The starting design is a 66-residue minibinder with three helices, modelled against a nuclease from Neisseria, or possibly one domain of it.

Target sequence: MGSDAPVRRRASAKSGHSYTGTVSKVYDGDTLHVIDGDGAKHKIRMAYIDAPEMKQAYGTRSRDNLRAAAEGRKVSVRVFETDRYQREVAQVSAGKTDLNLMQVQDGAAWHYKSYAKEQQDKADFADYADAQIQAERERKGLWKAKNPQAPWAYRRAGRSGGGNKDWMDSVGEWLGIW

Starting binder sequence: DDERRRRARDARRHDLIHSTLNRLIARNRGRDPRLTSALYDLQDAAATYFYYRQQGYSDAEALALA

A model of the two together, with the target as the first chain:
């Protein structure tokens, strides 16, 4: 499921609670940790978006986009549910900026429509969907790629049977790592 | 067998390229935006290439998609 997001219907905490804290670390383009005012650490999976995996194309860029806006900053966290991995599925805001929406606007993450259709507030759904359409039109971020890979498709990719010499040996030589 | 060795080698090659480019990106971000952009582009191309190789695309096909 999107970005290791769990399938949850009954394991989640009740929606609608919020808190503030400071972002202690951004792990990828949709995952971060927040330390609240009591010093408790919260593991956040940003709701309704799906960012490229770290080793997927645009993965590092997606993380760095979020990191620039969030790391070390005070944020408001609106929790929709807690998954069985103890991650809070949440909208994260820095000041007036919805960071989940920002990642979609910047072409750093997909709006995860199949999941959001049933769960996301309808006005928010429309805003996130429009943000992706505009990012696609403007060729922002990951939308510059010829064939952008959805993270859920990337996660499902099986092992291949191919493999031969390739241009990547030249890249390794340029970098001085073999 | 030989095919497993090749796939393991490819995964290690990707990991090394990815981590090396991460270090170069971090070193140069904020100082040389043209180089930083090129390093990201190379990292993305490598990720795309290895993704399609893992799915059975030939070297030429994977390169064309990268």
């Amino acid at each position: 499921m999107g970005s290791d997001a769990p399938v949850r219907r009954r394991a989640s905490a009740k929606s609608g609670h919020s808190y503030t804290g400071t972002v202690s670390k951004v792990y990828d383009g949709d995952t971060l940790h927040v330390i609240d005012g009591d010093g408790a650490k919260h593991k956040i999976r940003m709701a309704y978006i799906d960012a490229p995996e770290m080793k997927q194309a645009y993965g590092t860029r997606s993380r760095d986009n979020l990191r620039a806006a969030a790391e070390g900053r005070k944020v408001s966290v609106r929790v929709f549910e807690t998954d069985r991995y103890q991650r809070e599925v949440a909208q994260v805001s820095a000041g007036k900026t919805d960071l989940n929406l920002m990642q979609v606007q910047d072409g750093a993450a997909w709006h995860y429509k199949s999941y959001a259709k049933e769960q996301q507030d309808k006005a928010d759904f429309a805003d996130y969907a429009d943000a992706q359409i505009q990012a696609e039109r403007e060729r922002k971020g990951l939308w510059k790629a010829k064939n952008p890979q959805a993270p859920w498709a990337y996660r499902r990719a099986g092992r291949s049977g191919g493999g031969n010499k390739d241009w990547m040996d030249s890249v390794g030589e340029w970098l001085g790592i073999w | 067998d030989d095919e497993r060795r090749r796939r393991a080698r490819d995964a290690r090659r990707h990991d090394l390229i990815h981590s090396t480019l991460n270090r170069l990106i971090a070193r140069n971000r904020g100082r040389d935006p043209r180089l930083t952009s090129a390093l990201y582009d190379l990292q993305d191309a490598a990720a795309t290439y290895f993704y399609y190789r893992q799915q059975g695309y030939s070297d030429a096909e994977a390169l064309a998609l990268a």

The binder's first two helices lie across the target's stretch from Met54 to Asp64, where binder Asp15 forms a salt bridge with Lys55, and binder Asp41 and Asp44 pair with Arg61. Binder Tyr51 rests against target Gln149, Tyr154 and Ala157, and all three helices also touch the target's C-terminal tail. All structures here, and all effects on binding, come from computation rather than measurement. Each variant is compared with the parent, the best design up to that point.

The first replacement, Y52S, removes a second-helix tyrosine that only grazes target Asn147 and Gln149. The modelled interface improves, and this variant becomes the parent. Ser52 has no stable partner, but binder Tyr40 now lies against target Asp64, while binder Gln55 loosens from Ala157. Removing a bulky, little-used ring may let the helix settle more comfortably.

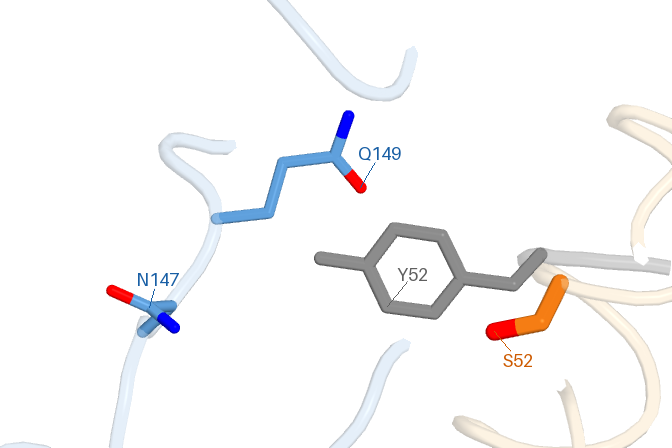
Y52S beside target Asn147 and Gln149, with the old side chain gray, the new one orange and target residues blue. Only one of the repeated predictions is pictured each time, with dashes for its possible hydrogen bonds; only those that persist from model to model count as bonds in the text.

Q43H alters a second-helix glutamine that hydrogen bonds to target Thr60. The variant outperforms the parent in silico by a wide margin and is carried forward. His43 hydrogen bonds to the backbone of target Met54 and lies against Lys55 and Thr60. As the binder repositions, its His14, His18 and Asn22 gain contacts with target Lys55, Met54 and Arg63, respectively, while its Arg7 and Arg13 lose contacts with the tail. The imidazole, which offers both a polar group and a flat surface, probably fits this loop better than a flexible amide.

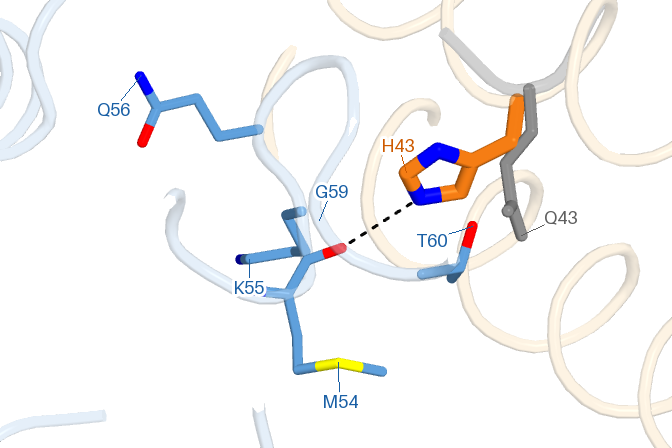
Q43H with target Met54, Lys55, Gln56, Gly59 and Thr60.

In the first helix, N22Y replaces the asparagine that hydrogen bonds to target Arg63. The modelled interface deteriorates sharply. Tyr22 touches target Met54, Thr60 and Arg63, but the hydrogen bond is gone, the binder moves, and its Ile25 leaves Thr60. The ring is plausibly too large for a place that suits a short polar group.

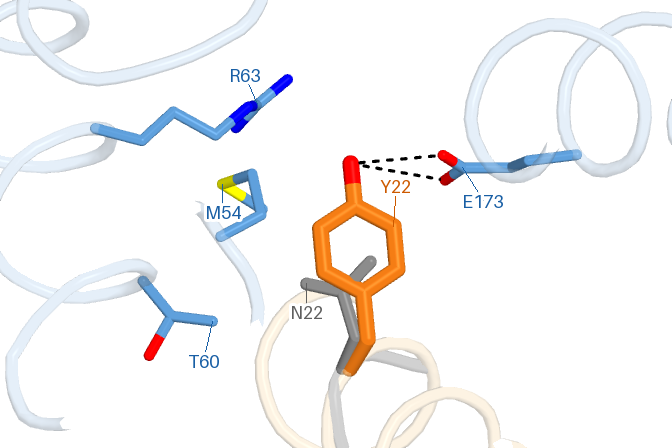
N22Y with target Met54, Thr60, Arg63 and Glu173, the old binder overlaid on the new pose.

Q55E puts a negative charge near the end of the second helix, where glutamine only brushes target Ala157. The modelled interface is essentially unchanged, and the parent stays. Glu55 is just as peripheral and finds no partner for its charge.

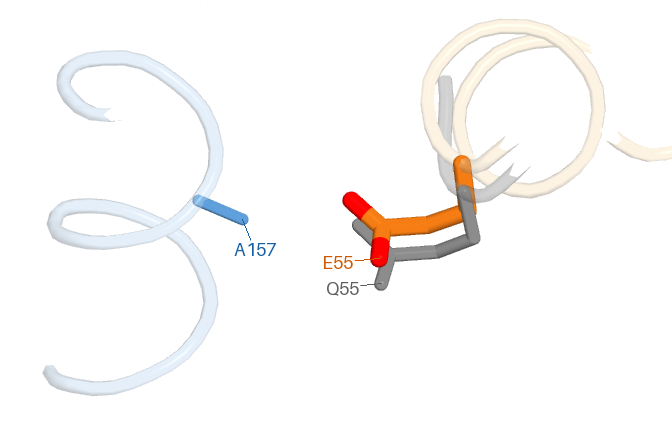
Q55E next to target Ala157.

The next variant combines R29Y, S37D and Q55V. Binder Arg29, in a loop, forms a salt bridge with target Asp64 but sits near the like charge of Arg67. Binder Ser37 and Gln55 make only glancing contact with Arg61 and Ala157, respectively. Together the replacements improve the modelled interface, and all three enter the parent. Tyr29 lies against Asp64, Asp37 forms a salt bridge with Arg61, and Val55 remains marginal. Relief of repulsion and the new charge pair are both reasonable explanations, but no replacement can be credited individually.

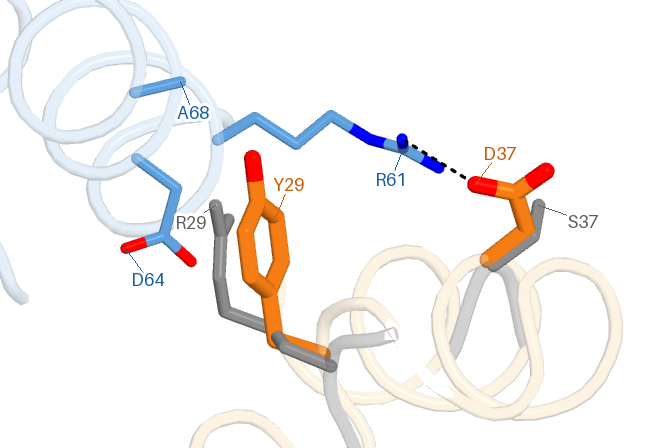
R29Y and S37D with target Arg61, Asp64 and Ala68, the old binder overlaid on the new pose.

G56T adds a side chain in the loop after the second helix, where glycine has no lasting contact with the target. This variant underperforms badly in silico. Thr56 skims target Ala157 and Gly158, and the displaced binder picks up tail contacts through its Arg13 and Ile17. Glycine can adopt backbone angles that are difficult for a β-branched residue, so the turn may be strained.

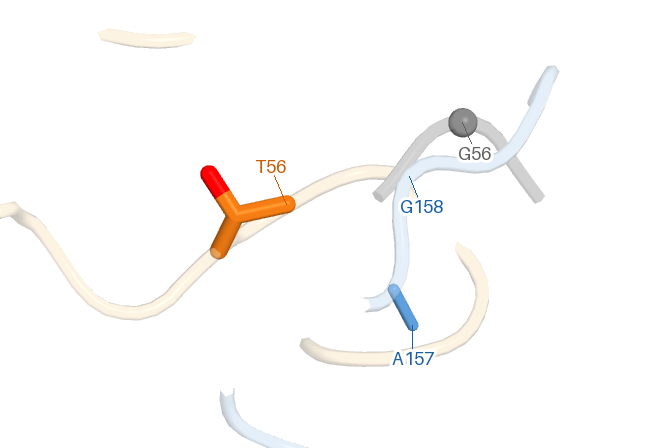
G56T near target Ala157 and Gly158, the old binder overlaid on the new pose.

A46I enlarges a second-helix alanine that has no steady partner in the parent. In silico, the variant is level with the parent and is not retained. Although the binder shifts, Ile46 also fails to engage the target, so the added hydrophobic surface appears to go unused.

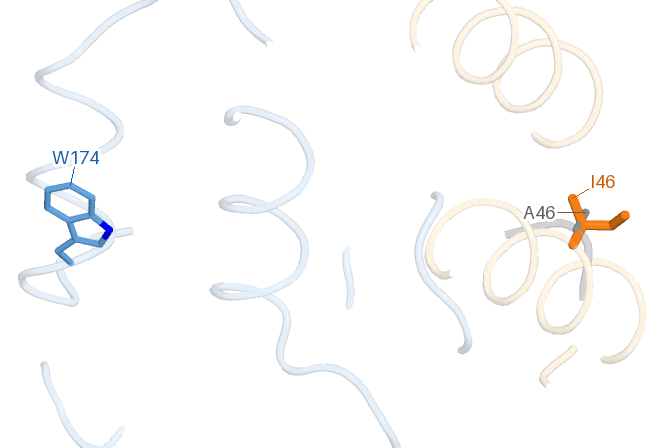
A46I with target Trp174.

One turn further along, Y49L replaces a tyrosine that likewise has no persistent target contact in the parent. The modelled interface deteriorates. Leu49 reaches target Val171, and in the altered pose binder His18, Asn22 and Asp44 gain interactions with the Met54 backbone, Thr60 and Arg61, respectively. These contacts do not explain the decline; the tyrosine may help support the binder's own fold.

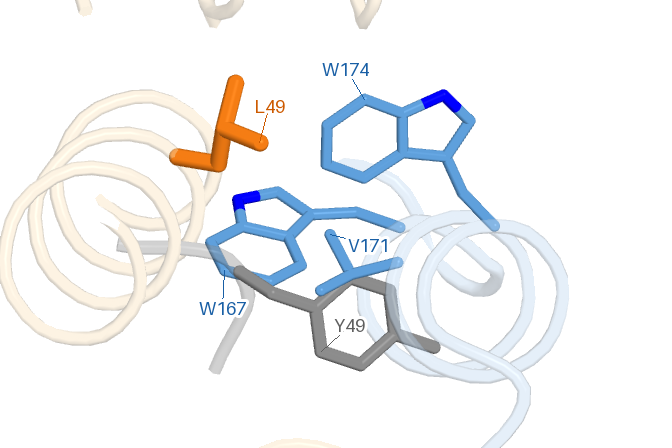
Y49L with target Trp167, Val171 and Trp174.

A47V, Y51T and E61R are introduced together. Binder Ala47 sits against target Gln56 and Ala57, and binder Tyr51 hydrogen bonds to Gln149 while also touching Tyr154 and Ala157. Binder Glu61, in the third helix, has no regular partner. The result is a large deterioration of the modelled interface. In the shifted complex, Val47 keeps only Gln56, and neither Thr51 nor the binder's new Arg61 holds on to the target. Loss of the aromatic ring is a likely cause, as is crowding at position 47, but this variant cannot separate the effects.

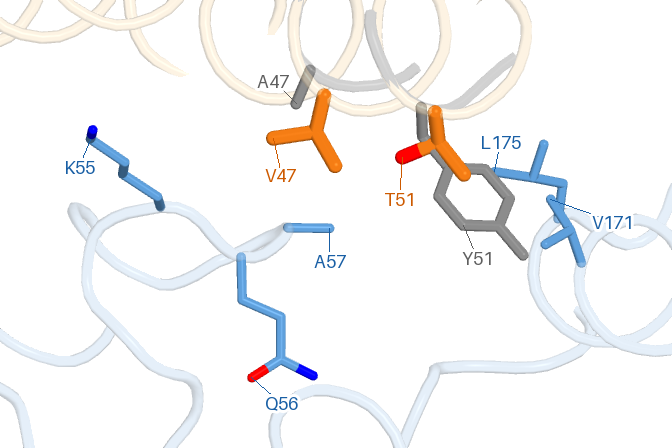
Y51T and A47V with target Lys55, Gln56, Ala57, Val171 and Leu175, the old binder overlaid on the new pose.

Q54L makes a position late in the second helix hydrophobic, where the glutamine lightly touches target Ala157 and Gly158. The variant falls far below the parent in silico. Leu54 lies against target Arg159, and binder Arg7 and Arg13 regain tail contacts, but binder Asp37 loses its salt bridge with target Arg61. The move seems to trade an interaction in the main patch for less useful ones along the tail.

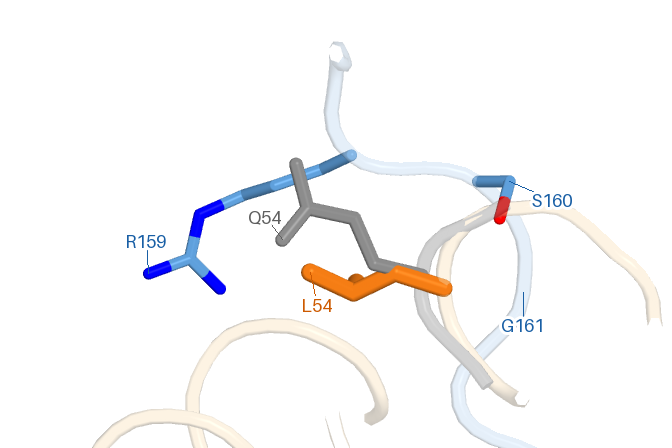
Q54L with target Arg159, Ser160 and Gly161, the old binder overlaid on the new pose.

D41G removes a second-helix aspartate that forms a salt bridge with target Arg61. Here the modelled interface deteriorates severely. Gly41 hardly reaches the arginine, and the rearranged binder also loses the pairing of its Asp37 with Arg61 and the contact of its Tyr40 with Asp64. Binder Thr20, Leu21 and Tyr49 meet the tail instead. Glycine removes the charge and also tends to destabilize a helix, and either effect could disturb the neighbouring contacts.

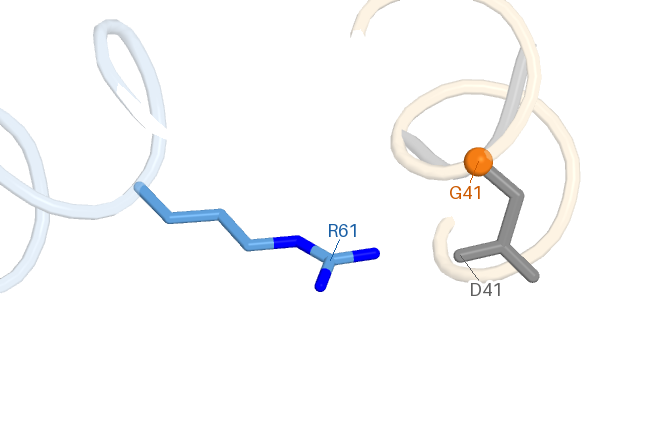
D41G beside target Arg61, the old binder overlaid on the new pose.

A66L changes the binder's C-terminal alanine, which makes no sustained contact with the target. The variant neither outperforms nor underperforms the parent in silico, and is set aside. The pose moves, but Leu66 remains unengaged, consistent with a position outside the interface.

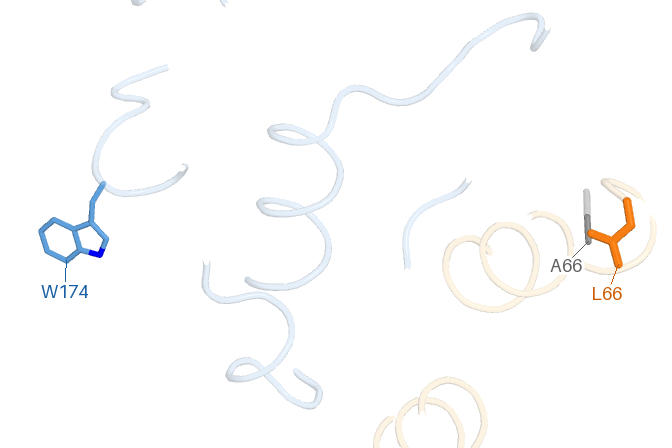
A66L with target Trp174.

Y57A strips the ring from a loop tyrosine that has no stable target partner. The modelled interface holds about steady, so the parent is kept. With the binder somewhat repositioned, its Ala57 touches target Trp167, a tail contact that brings no evident benefit.

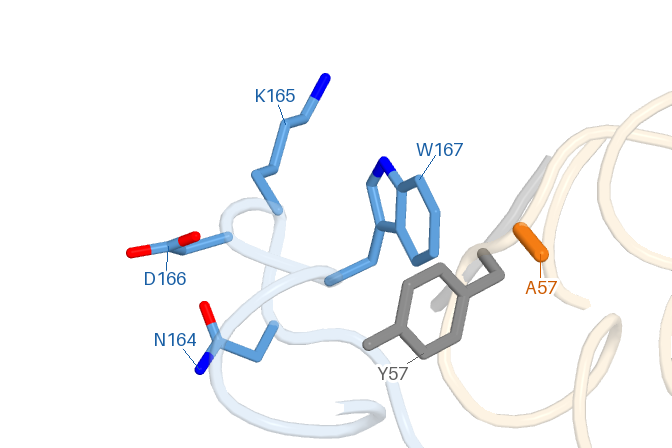
Y57A with target Asn164, Lys165, Asp166 and Trp167.

Y57Q puts a polar amide in place of the same unengaged tyrosine. Again there is no appreciable change in silico, and the tyrosine stays. The binder shifts, and its Gln57 finds no steady contact. Since aromatic, small and polar residues fare alike, this side chain probably contributes little.

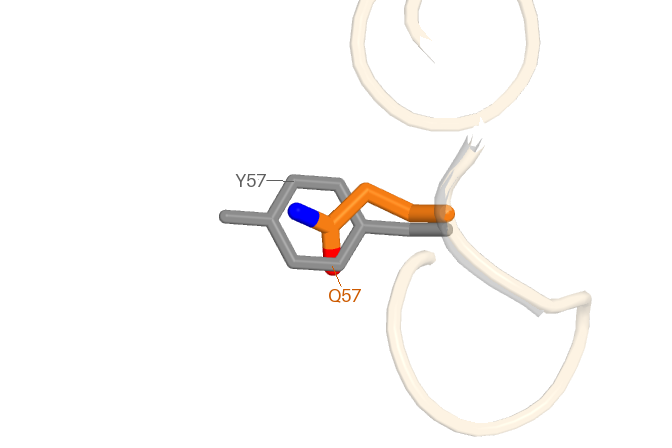
Y57Q, the old binder overlaid on the new pose, with no target residue close enough to be drawn.

E61D shortens the third-helix glutamate, which lacks a consistent target contact. This variant performs on a par with the parent in silico and is not adopted. Binder Asp61 also stays clear of the target despite a change in pose, so side-chain length seems unimportant here.

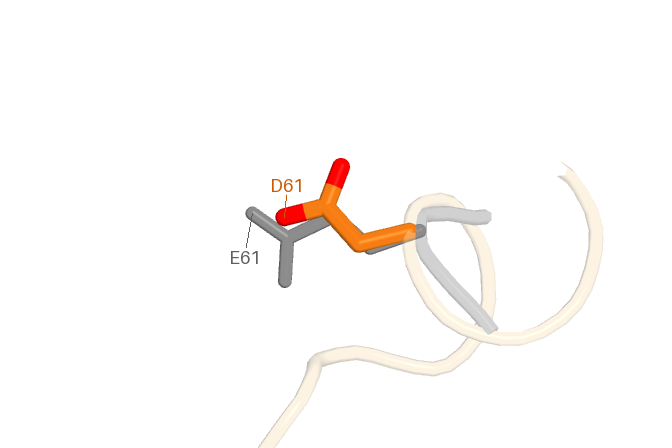
E61D, the old binder overlaid on the new pose, with no target residue near enough to appear.

D41E lengthens the aspartate that pairs with target Arg61 while preserving its charge. The modelled interface is much the same, and the parent stands. Glu41 forms no steady contact, so this particular salt bridge appears dispensable. The cost of glycine at this position therefore more likely reflects a weakened helix, or the loss of negative charge near the arginine, than the loss of that one pairing.

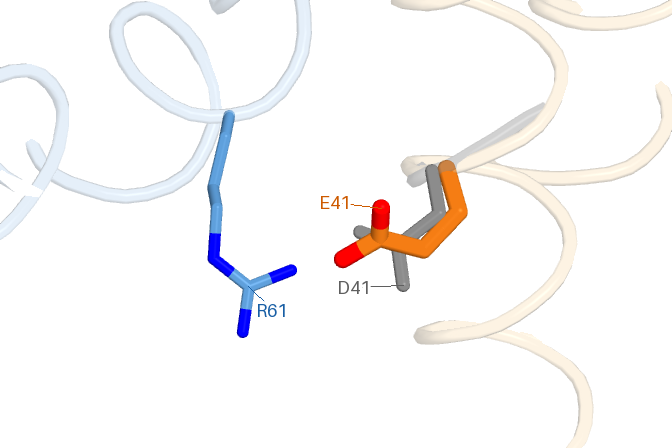
D41E beside target Arg61.

The best design overall carries Y52S, Q43H, R29Y, S37D and Q55V. It far outperforms the starting design in silico, and its interface is predicted with confidence.

Final binder sequence: DDERRRRARDARRHDLIHSTLNRLIARNYGRDPRLTDALYDLHDAAATYFYSRQVGYSDAEALALA

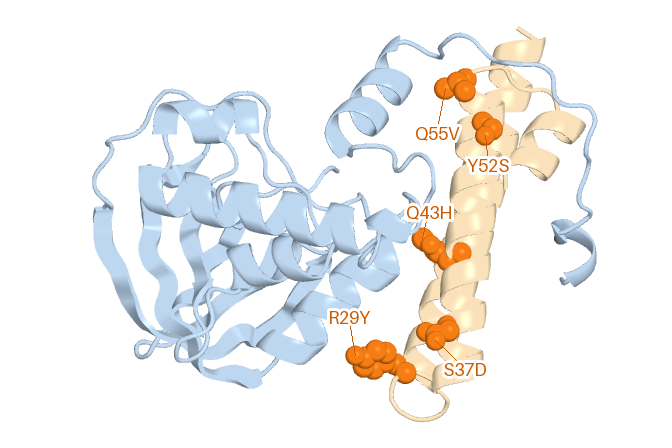
The final complex, with the target pale blue, the binder pale orange and the side chains that differ from the start as orange spheres.

The predictions favor a binder centred on the target's Met54 to Asp64 stretch. Histidine at binder position 43 gives the clearest single gain, reaching the Met54 backbone and Thr60. From the first helix, His14, Asp15 and His18 surround target Lys55, Ile25 meets Thr60, and position 22 favors a small hydrogen-bonding residue over a large ring opposite Arg63. Target Arg61 is matched by acidic residues, with aspartate at binder position 37 and either aspartate or glutamate at 41, while binder Asp44 hydrogen bonds to the backbone of target Tyr58. Binder Tyr29 and Tyr40 cover target Asp64. Further along, the favored design keeps a small Ala47 against target Gln56 and Ala57, and an aromatic Tyr51 against Gln149, Tyr154 and Ala157, although these two were only varied together.

At the margins, the predictions prefer serine to tyrosine at binder position 52 and are indifferent to the single replacements tried at 46, 55, 57, 61 and 66. They disfavor tyrosine at 22, glycine at 41, leucine at 49 or 54, and threonine in place of the loop glycine at 56. Added contacts with the target's tail repeatedly accompany no gain or a loss, so the predictions favor preserving the fit around target Met54, Thr60 and Arg61 over reaching for more surface.